Design of a minibinder against the phage r1t endonuclease RusA

The target was the crossover junction endodeoxyribonuclease RusA from Lactococcus phage r1t.

Target sequence: MKFEFEFELDKMPTTQQQKGIKKVKGKLQFYDRRGTNNYSLKAQLMKNKPKECFEKNVPLKLSVTFFYAIKQKKRWWQWKTSRPDLDNLMKNLQDYMTKLRYYSDDSQIVWLEAKKVNDEKNRIEIEITEV

Starting binder, 94 residues: GRIKLKIIIKYLKGDNDEVEEEQKFKDDDDDNEESIKFYKGGGWEMIMTYYFDVDDDDVDEEYDDAKKAAKKIKKDLKKIFKDLPTEISVTVTV

In silico complex, binder last:
Amino acid sequence: MKFEFEFELDKMPTTQQQKGIKKVKGKLQFYDRRGTNNYSLKAQLMKNKPKECFEKNVPLKLSVTFFYAIKQKKRWWQWKTSRPDLDNLMKNLQDYMTKLRYYSDDSQIVWLEAKKVNDEKNRIEIEITEV
Amino acid sequence: GRIKLKIIIKYLKGDNDEVEEEQKFKDDDDDNEESIKFYKGGGWEMIMTYYFDVDDDDVDEEYDDAKKAAKKIKKDLKKIFKDLPTEISVTVTV
Repeated sequence: MKFEFEFELDKMPTTQQQKGIKKVKGKLQFYDRRGTNNYSLKAQLMKNKPKECFEKNVPLKLSVTFFYAIKQKKRWWQWKTSRPDLDNLMKNLQDYMTKLRYYSDDSQIVWLEAKKVNDEKNRIEIEITEV
Repeated sequence: GRIKLKIIIKYLKGDNDEVEEEQKFKDDDDDNEESIKFYKGGGWEMIMTYYFDVDDDDVDEEYDDAKKAAKKIKKDLKKIFKDLPTEISVTVTV
């Protein structure tokens, strides 16, 4: 299966960034804080969830591309070499996908690919296939 | 004071009378709560609850800001689910 959705990736929560956002005092920061964007990511993942969970013990390939918006058209489809770290992004995304029953267990993922690139719009492209 | 923001998203599909599975999640670092129910008919219900501690002197202002955020959150979720039969509720309590 393959799907994509627009998402403000500069607001994509990571484990460290979620804790930092929570400590901001004197202002309720639901709509623009990285921690509060969890509702949007979870909503998008529930919207795109397959009707059938992949069967237990089936080997899976997971391929994810994080597209970060940048104004300079010459930079589109060029590698993004700045933060956030790709491994932190993937850990958060996979935690949600397991919780939302895309597949039974992370151990089923025998082939993992992840990319971080600049593009016109912020979006996440996700592909899951049986190997 | 403590402000509570609660988001409920219910996907209406088939018969929502029987729960097939329920998952509950809570982060040890805060009191925020999350649950999802999967119904046998293929629907689901997701509940996300956020808690915010604010100075007592700021409660009225923070409550007003939270209500504005709740309206934005509901609008964002309606856009995400525009093609699906959903019920969306976002409420703020003190």

The site centered on a target helix carrying Tyr39, Lys42, Ala43, Met46 and Lys47, near target Lys49, Lys99, Leu100 and Arg101. The binder met this mix of hydrophobic and positively charged groups with its strands and helix. Structures and binding outcomes alike came from computation, not measurement. Below, residues belong to the binder unless assigned to the target.

Step 1 combined Gln23Leu, Phe25Tyr and Asp30Thr. Gln23 had grazed target Arg101, Phe25 had rested on target Lys99, and Asp30 had brushed target Lys22. Together the swaps slightly improved predicted binding, and the variant became the parent sequence. Leu23, on strand 2, now lay against target Arg101, plausibly suiting its hydrocarbon stem, while the other two made only glancing contacts.

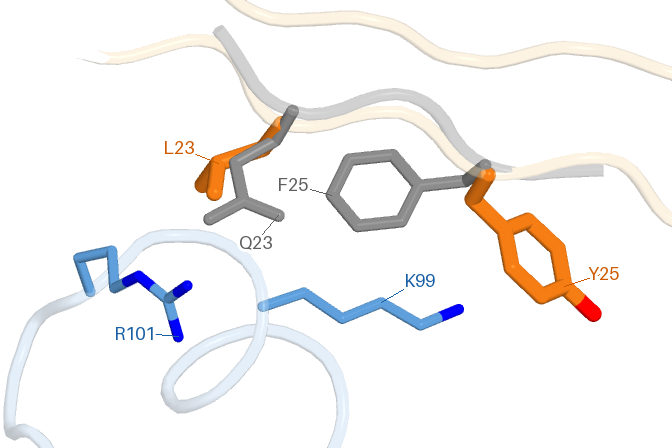
Phe25Tyr and Gln23Leu near target Lys99 and Arg101, with old side chains gray, new ones orange and target residues blue. Only one of the repeated predictions is pictured each time, with dashes for its possible hydrogen bonds; the text goes by what most predictions agree on, which may be fewer bonds.

Step 2 tried Glu18Asp, Glu34Phe and Asp65Asn. Glu18 had no steady partner, Glu34 formed a salt bridge with target Lys42, and Asp65 touched target Tyr31. Against the parent sequence, the variant ranked about equally for predicted binding and was dropped. Phe34, on strand 3, packed against target Lys42 and Leu100, perhaps offsetting the lost bridge.

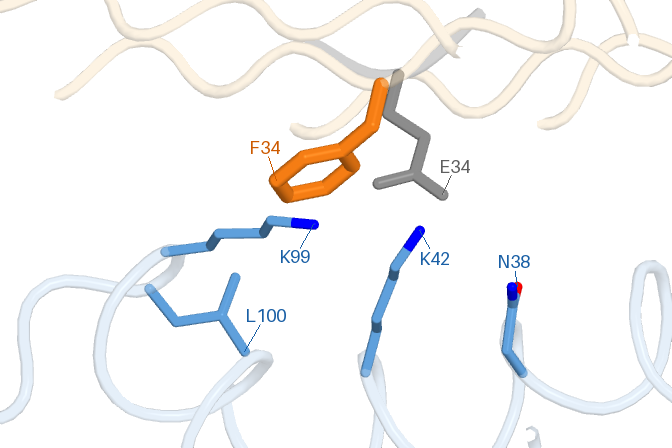
Glu34Phe near target Lys42, Lys99 and Leu100.

Step 3 made Glu34Tyr, Asp55Trp, Ala66Ile and Ala69Met. It again replaced the bridge to target Lys42; Asp55 had grazed target Lys23, and both alanines lay near target Tyr31. Modelled binding was about the same, so the parent sequence stayed. In a shifted pose, loop residue Trp55 spread over target Lys22, Lys23, Val24 and Gln29, without net benefit.

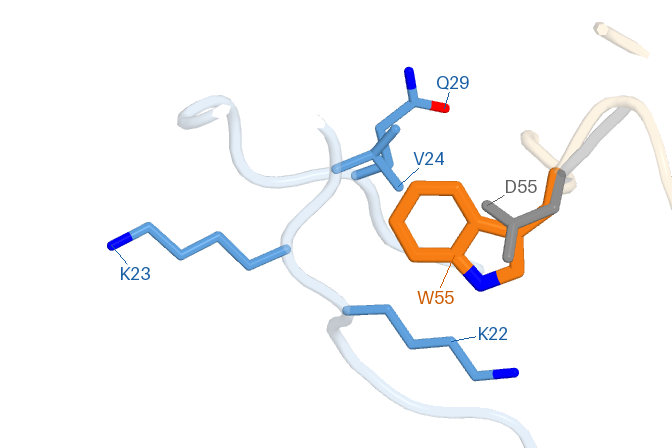
Asp55Trp near target Lys22, Lys23, Val24 and Gln29, with the old binder laid onto the new pose.

Step 4 introduced Glu20Lys, Trp44Arg, Asp57Glu and Ala69Leu. Only Trp44, on strand 4, had a firm contact, with target Met46. Predicted recognition improved slightly, and this became the parent sequence. The pose moved, and Arg44 lay along target Met46 and Lys49, hydrogen bonding to both backbones. Arginine may suit the exposed carbonyls near a helix end, but its contribution was not isolated.

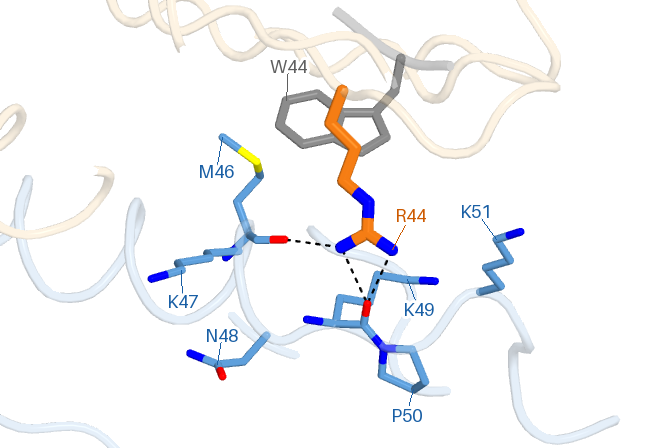
Trp44Arg beside target Met46 through Lys51.

Step 5 tested Ile3Tyr, at a strand 1 position with no steady target contact. The swap impaired predicted binding and was discarded. Tyr3 found no partner either, but the binder shifted, losing the bridge from Glu34 to target Lys99 and the hydrogen bond from Tyr50 to target Gly35. The effect was probably indirect.

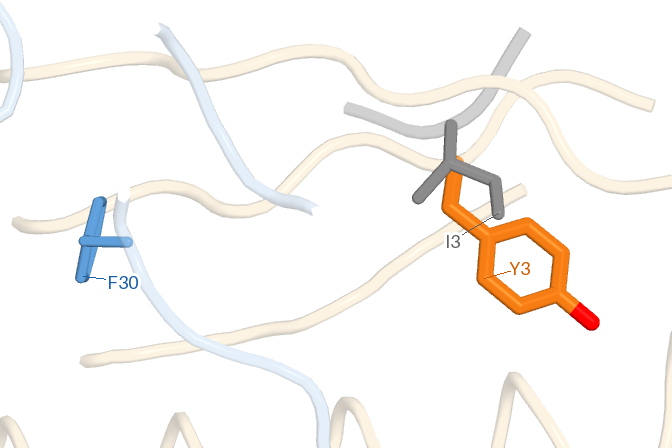
Ile3Tyr with target Phe30.

Step 6 combined Asp17Leu, Asp31Gly, Tyr39Leu and Arg44Trp. Only Arg44 had engaged the target, at its Met46 and Lys49. The variant ranked level with the parent sequence in predicted binding and was not kept. Trp44 touched target Met46 without the backbone bonds, which cast doubt on their importance.

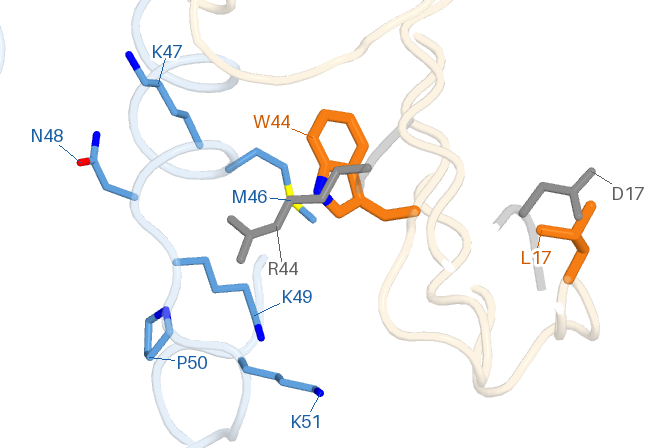
Arg44Trp and Asp17Leu, with target Met46 through Lys51.

Step 7 made Tyr25Phe alone. Tyr25 by then both touched target Lys99 and hydrogen bonded to its backbone. The variant was predicted to bind about as well, and tyrosine stayed. Phe25 preserved the packing in a shifted pose, suggesting that the hydroxyl was dispensable.

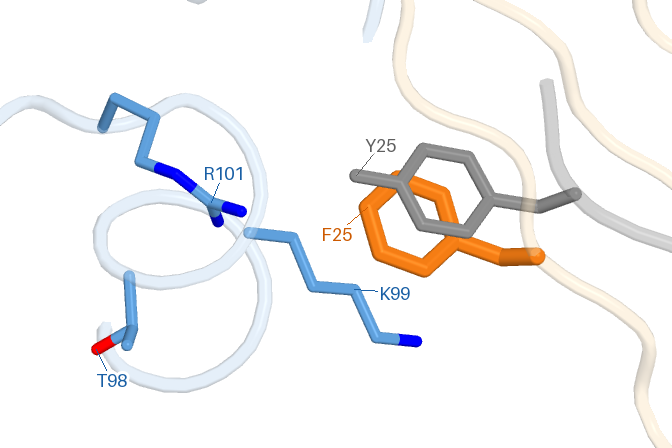
Tyr25Phe near target Thr98, Lys99 and Arg101.

Step 8 placed Asp65Trp on the helix, where the aspartate now lacked a steady partner. Computed recognition matched that of the parent sequence, which was retained. Trp65 reached target Arg33, but losses elsewhere may have cancelled any gain.

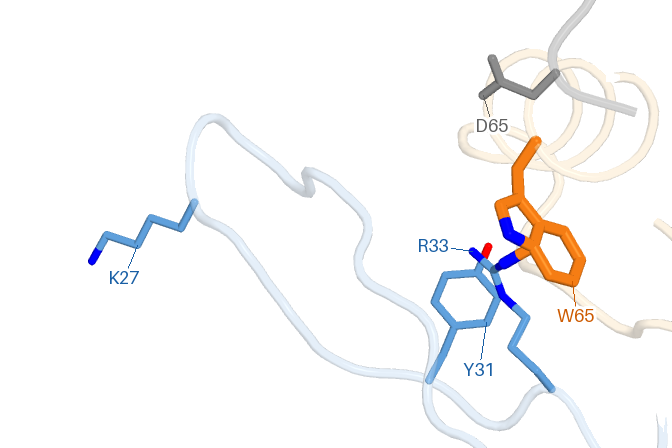
Asp65Trp near target Lys27, Tyr31 and Arg33.

Step 9 tried Glu62Trp, Lys72Met, Ile73Val and Leu84Asp. Glu62 had grazed target Val24, Lys72 had brushed target Tyr39, Ile73 had packed against that ring, and Leu84 against target Lys47. The swaps had little effect on predicted binding and were dropped. The pose shifted, Trp62 covered target Lys23 and Gly26 through Leu28, Val73 still met target Tyr39, and Asp84 paired with target Lys47. Added aromatic contact again brought no net gain.

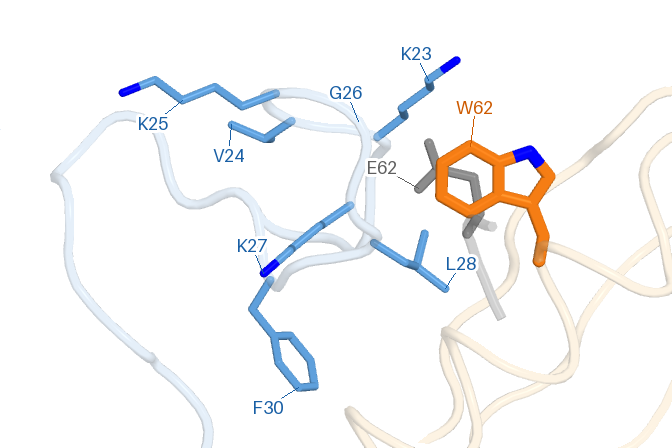
Glu62Trp near target Lys23 through Leu28 and Phe30.

Step 10 made Asp58Glu, lengthening a helix residue that rested on target Val24. It ranked below the parent sequence for predicted binding and was discarded. Glu58 gained a salt bridge to target Lys23, but the binder moved and lost polar links to target Lys99 and Arg101, apparently a poor trade.

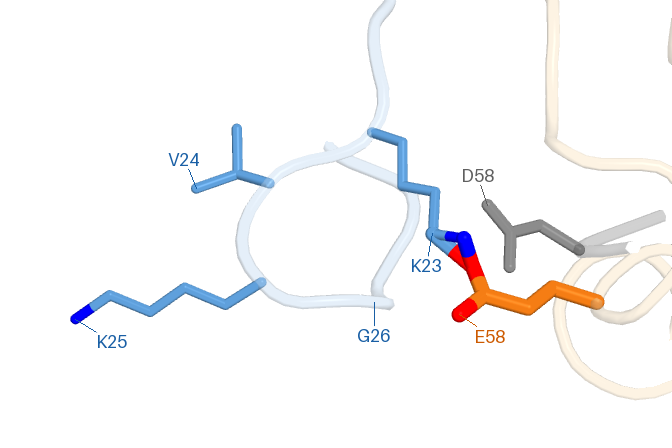
Asp58Glu near target Lys23 through Gly26.

Step 11 changed the helix with Glu62Lys, Asp76Gly and Phe81Met. Glu62 had brushed target Val24, Asp76 had hydrogen bonded to target Tyr39, and Phe81 had covered target Ala43 and Lys47. The variant was predicted to bind worse and was set aside. Lys62 reached target Phe30, but Gly76 lost the hydrogen bond and Met81 touched only target Lys47. Either loss, or glycine's tendency to loosen helices, could have contributed.

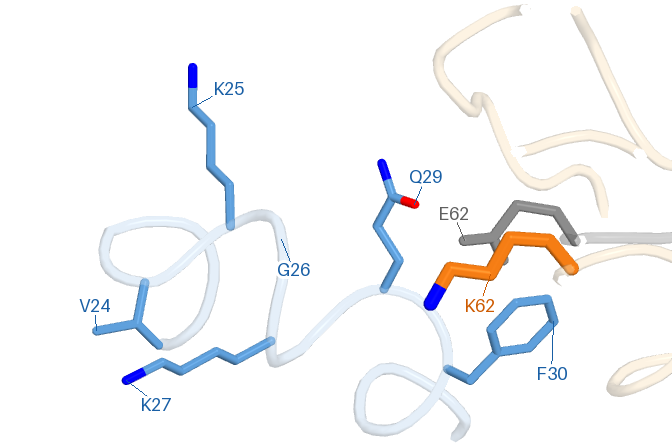
Glu62Lys near target Val24, Lys27 and Phe30.

Step 12 combined Leu23Asp, Tyr50Ala, Glu61Gln and Ile80Gln. Leu23 had met target Arg101, Tyr50 target Gly35 and Thr36, and Ile80 target Ser40, Gln44 and Lys47; Glu61 had grazed target Lys25. Predicted recognition was poorer, and the parent sequence stood. In a shifted pose, Asp23 bridged to target Arg101 and Gln80 hydrogen bonded to target Ser40 and Gln44, while Ala50 lost its bond to target Gly35. The new polar pairs may not have repaid the cost of shedding water.

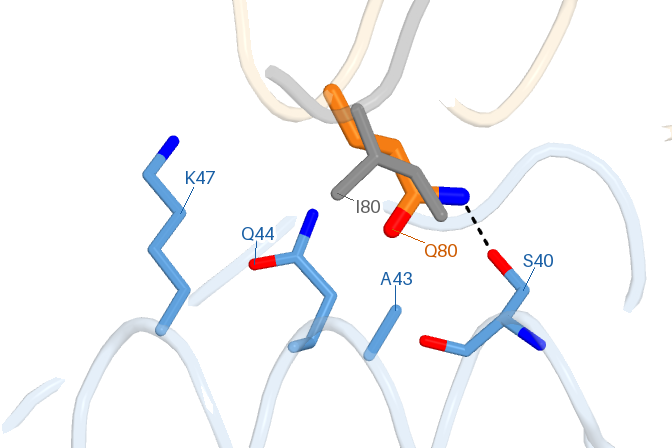
Ile80Gln near target Ser40, Ala43, Gln44 and Lys47.

Step 13 introduced Glu21Gln, Met46Glu, Phe52Trp and Glu62Trp. Glu21 had bridged to target Arg101, the binder's Met46 had lain against target Lys42 and Met46, Phe52 had touched target Thr36, and Glu62 had grazed target Val24. The swaps greatly impaired predicted binding and were rejected. Both tryptophans added contacts, but Gln21 lost the bridge and Glu46 touched only target Met46. A charge in this hydrophobic patch was a plausible cause, though never tested alone.

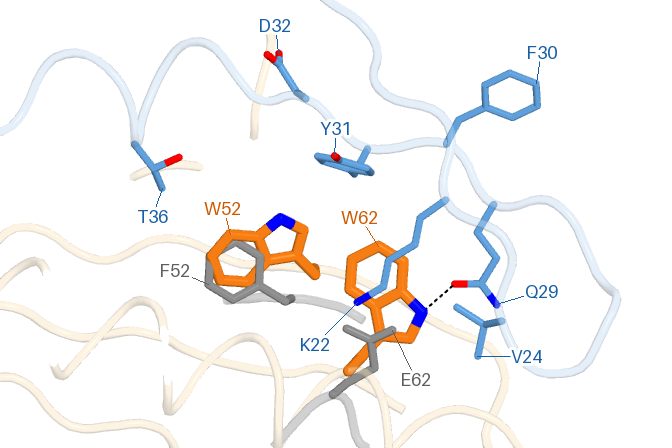
Glu62Trp and Phe52Trp near target Lys22, Val24, Gln29, Tyr31 and Thr36.

Step 14 tried Tyr25Phe, Thr30Asn, Gly41Ser and Arg44Trp. Tyr25 and Arg44 had bonded to the target backbone, Thr30 had no steady partner, and Gly41 had brushed target Lys51. The variant ranked about equally with the parent sequence in computed binding and was dropped. Phe25 and Trp44 still packed against target Lys99 and Met46, respectively, and Asn30 reached target Arg34. Those backbone bonds again seemed replaceable.

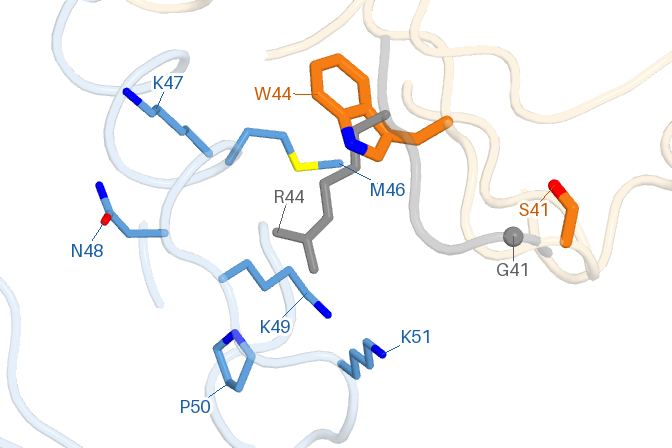
Arg44Trp and Gly41Ser near target Met46 through Lys51.

Step 15 made Tyr11Lys, Leu23Glu, Arg44Trp and Asp58Glu. Tyr11 had grazed target Met46 and Lys47, while Leu23 had met target Arg101, Arg44 target Met46 and Lys49, and Asp58 target Val24. The variant was modelled to bind slightly worse and was discarded. Glu23 bridged to target Arg101, but Lys11 and Glu58 had no steady partners in the shifted pose. Asp58Glu, unfavorable alone, may have contributed.

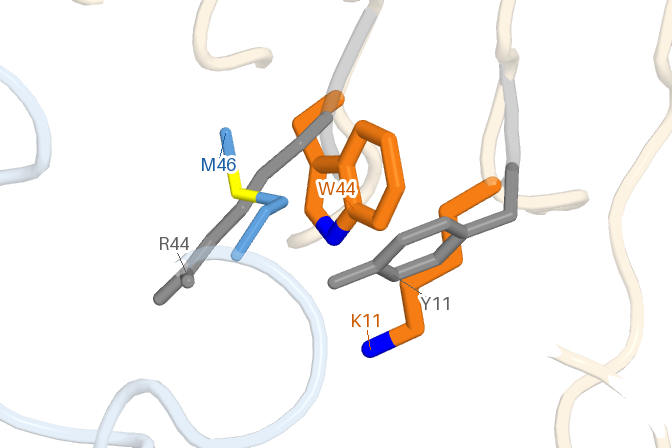
Arg44Trp and Tyr11Lys near target Met46, with the old binder laid onto the new pose.

Step 16 tested Phe38Tyr on strand 3, where the ring rested against target Lys49. Predicted recognition improved, and the variant became the parent sequence. Tyr38 kept that contact and hydrogen bonded to the backbone of target Leu100. The hydroxyl probably helped by anchoring a ring that was already well placed.

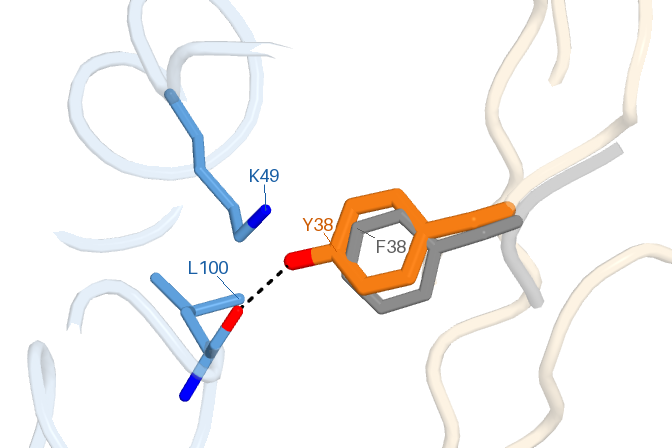
Phe38Tyr near target Lys49 and Leu100.

Step 17 combined Tyr50His, Tyr51Asp, Phe52Leu and Ala66Met. Between them, the old residues had contacted target Phe30, Arg34 and Thr36. The swaps left predicted binding about unchanged and were not kept. His50 bonded to the backbone of target Gly35 and Leu52 met target Tyr31, while Asp51 and Met66 lost contact, suggesting a tolerant edge.

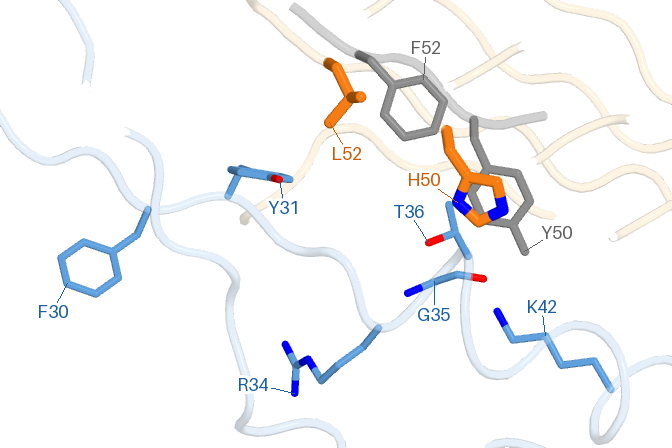
Tyr50His and Phe52Leu near target Phe30, Tyr31, Arg34, Gly35 and Thr36.

The best design came from step 16 and ranked far above the start in predicted binding, with a confidently modelled interface. It carried Glu20Lys, Gln23Leu, Phe25Tyr, Asp30Thr, Phe38Tyr, Trp44Arg, Asp57Glu and Ala69Leu.

Final sequence: GRIKLKIIIKYLKGDNDEVKEELKYKDDDTDNEESIKYYKGGGREMIMTYYFDVDDEDVDEEYDDAKKLAKKIKKDLKKIFKDLPTEISVTVTV

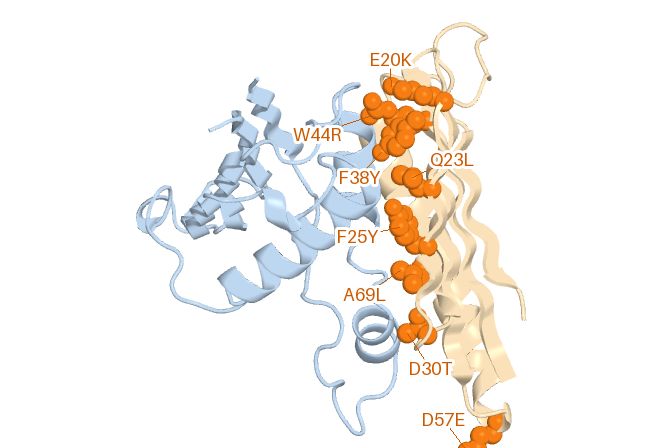
The final complex, with the target pale blue, the binder pale orange and side chains that differ from the start as orange spheres.

The predictions favored a hydrophobic center: binder Met46, Met48, Ile73, Leu77, Ile80 and Phe81 against the target helix from Tyr39 to Lys47, with Ile36 on target Leu100 and Leu23 on target Arg101. Acidic residues lined the rim, with Glu21, Glu34 and Asp83 pairing with target Arg101, Lys42 and Lys47, and Asp76 bonding to target Tyr39. The clearest single preference was tyrosine at 38, which combined packing with a bond to the target backbone. Position 25 accepted phenylalanine or tyrosine; within combined swaps, 34 tolerated aromatics and 44 either arginine or tryptophan.

The predictions disfavored Ile3Tyr and Asp58Glu, both of which moved the pose, along with combinations that put a charge at 46, replaced Asp76 and Phe81, or made 23 acidic. Variants adding tryptophans toward target residues 22 to 33 never ranked higher, so extra contact at that edge appeared less useful than refining a contact already in place.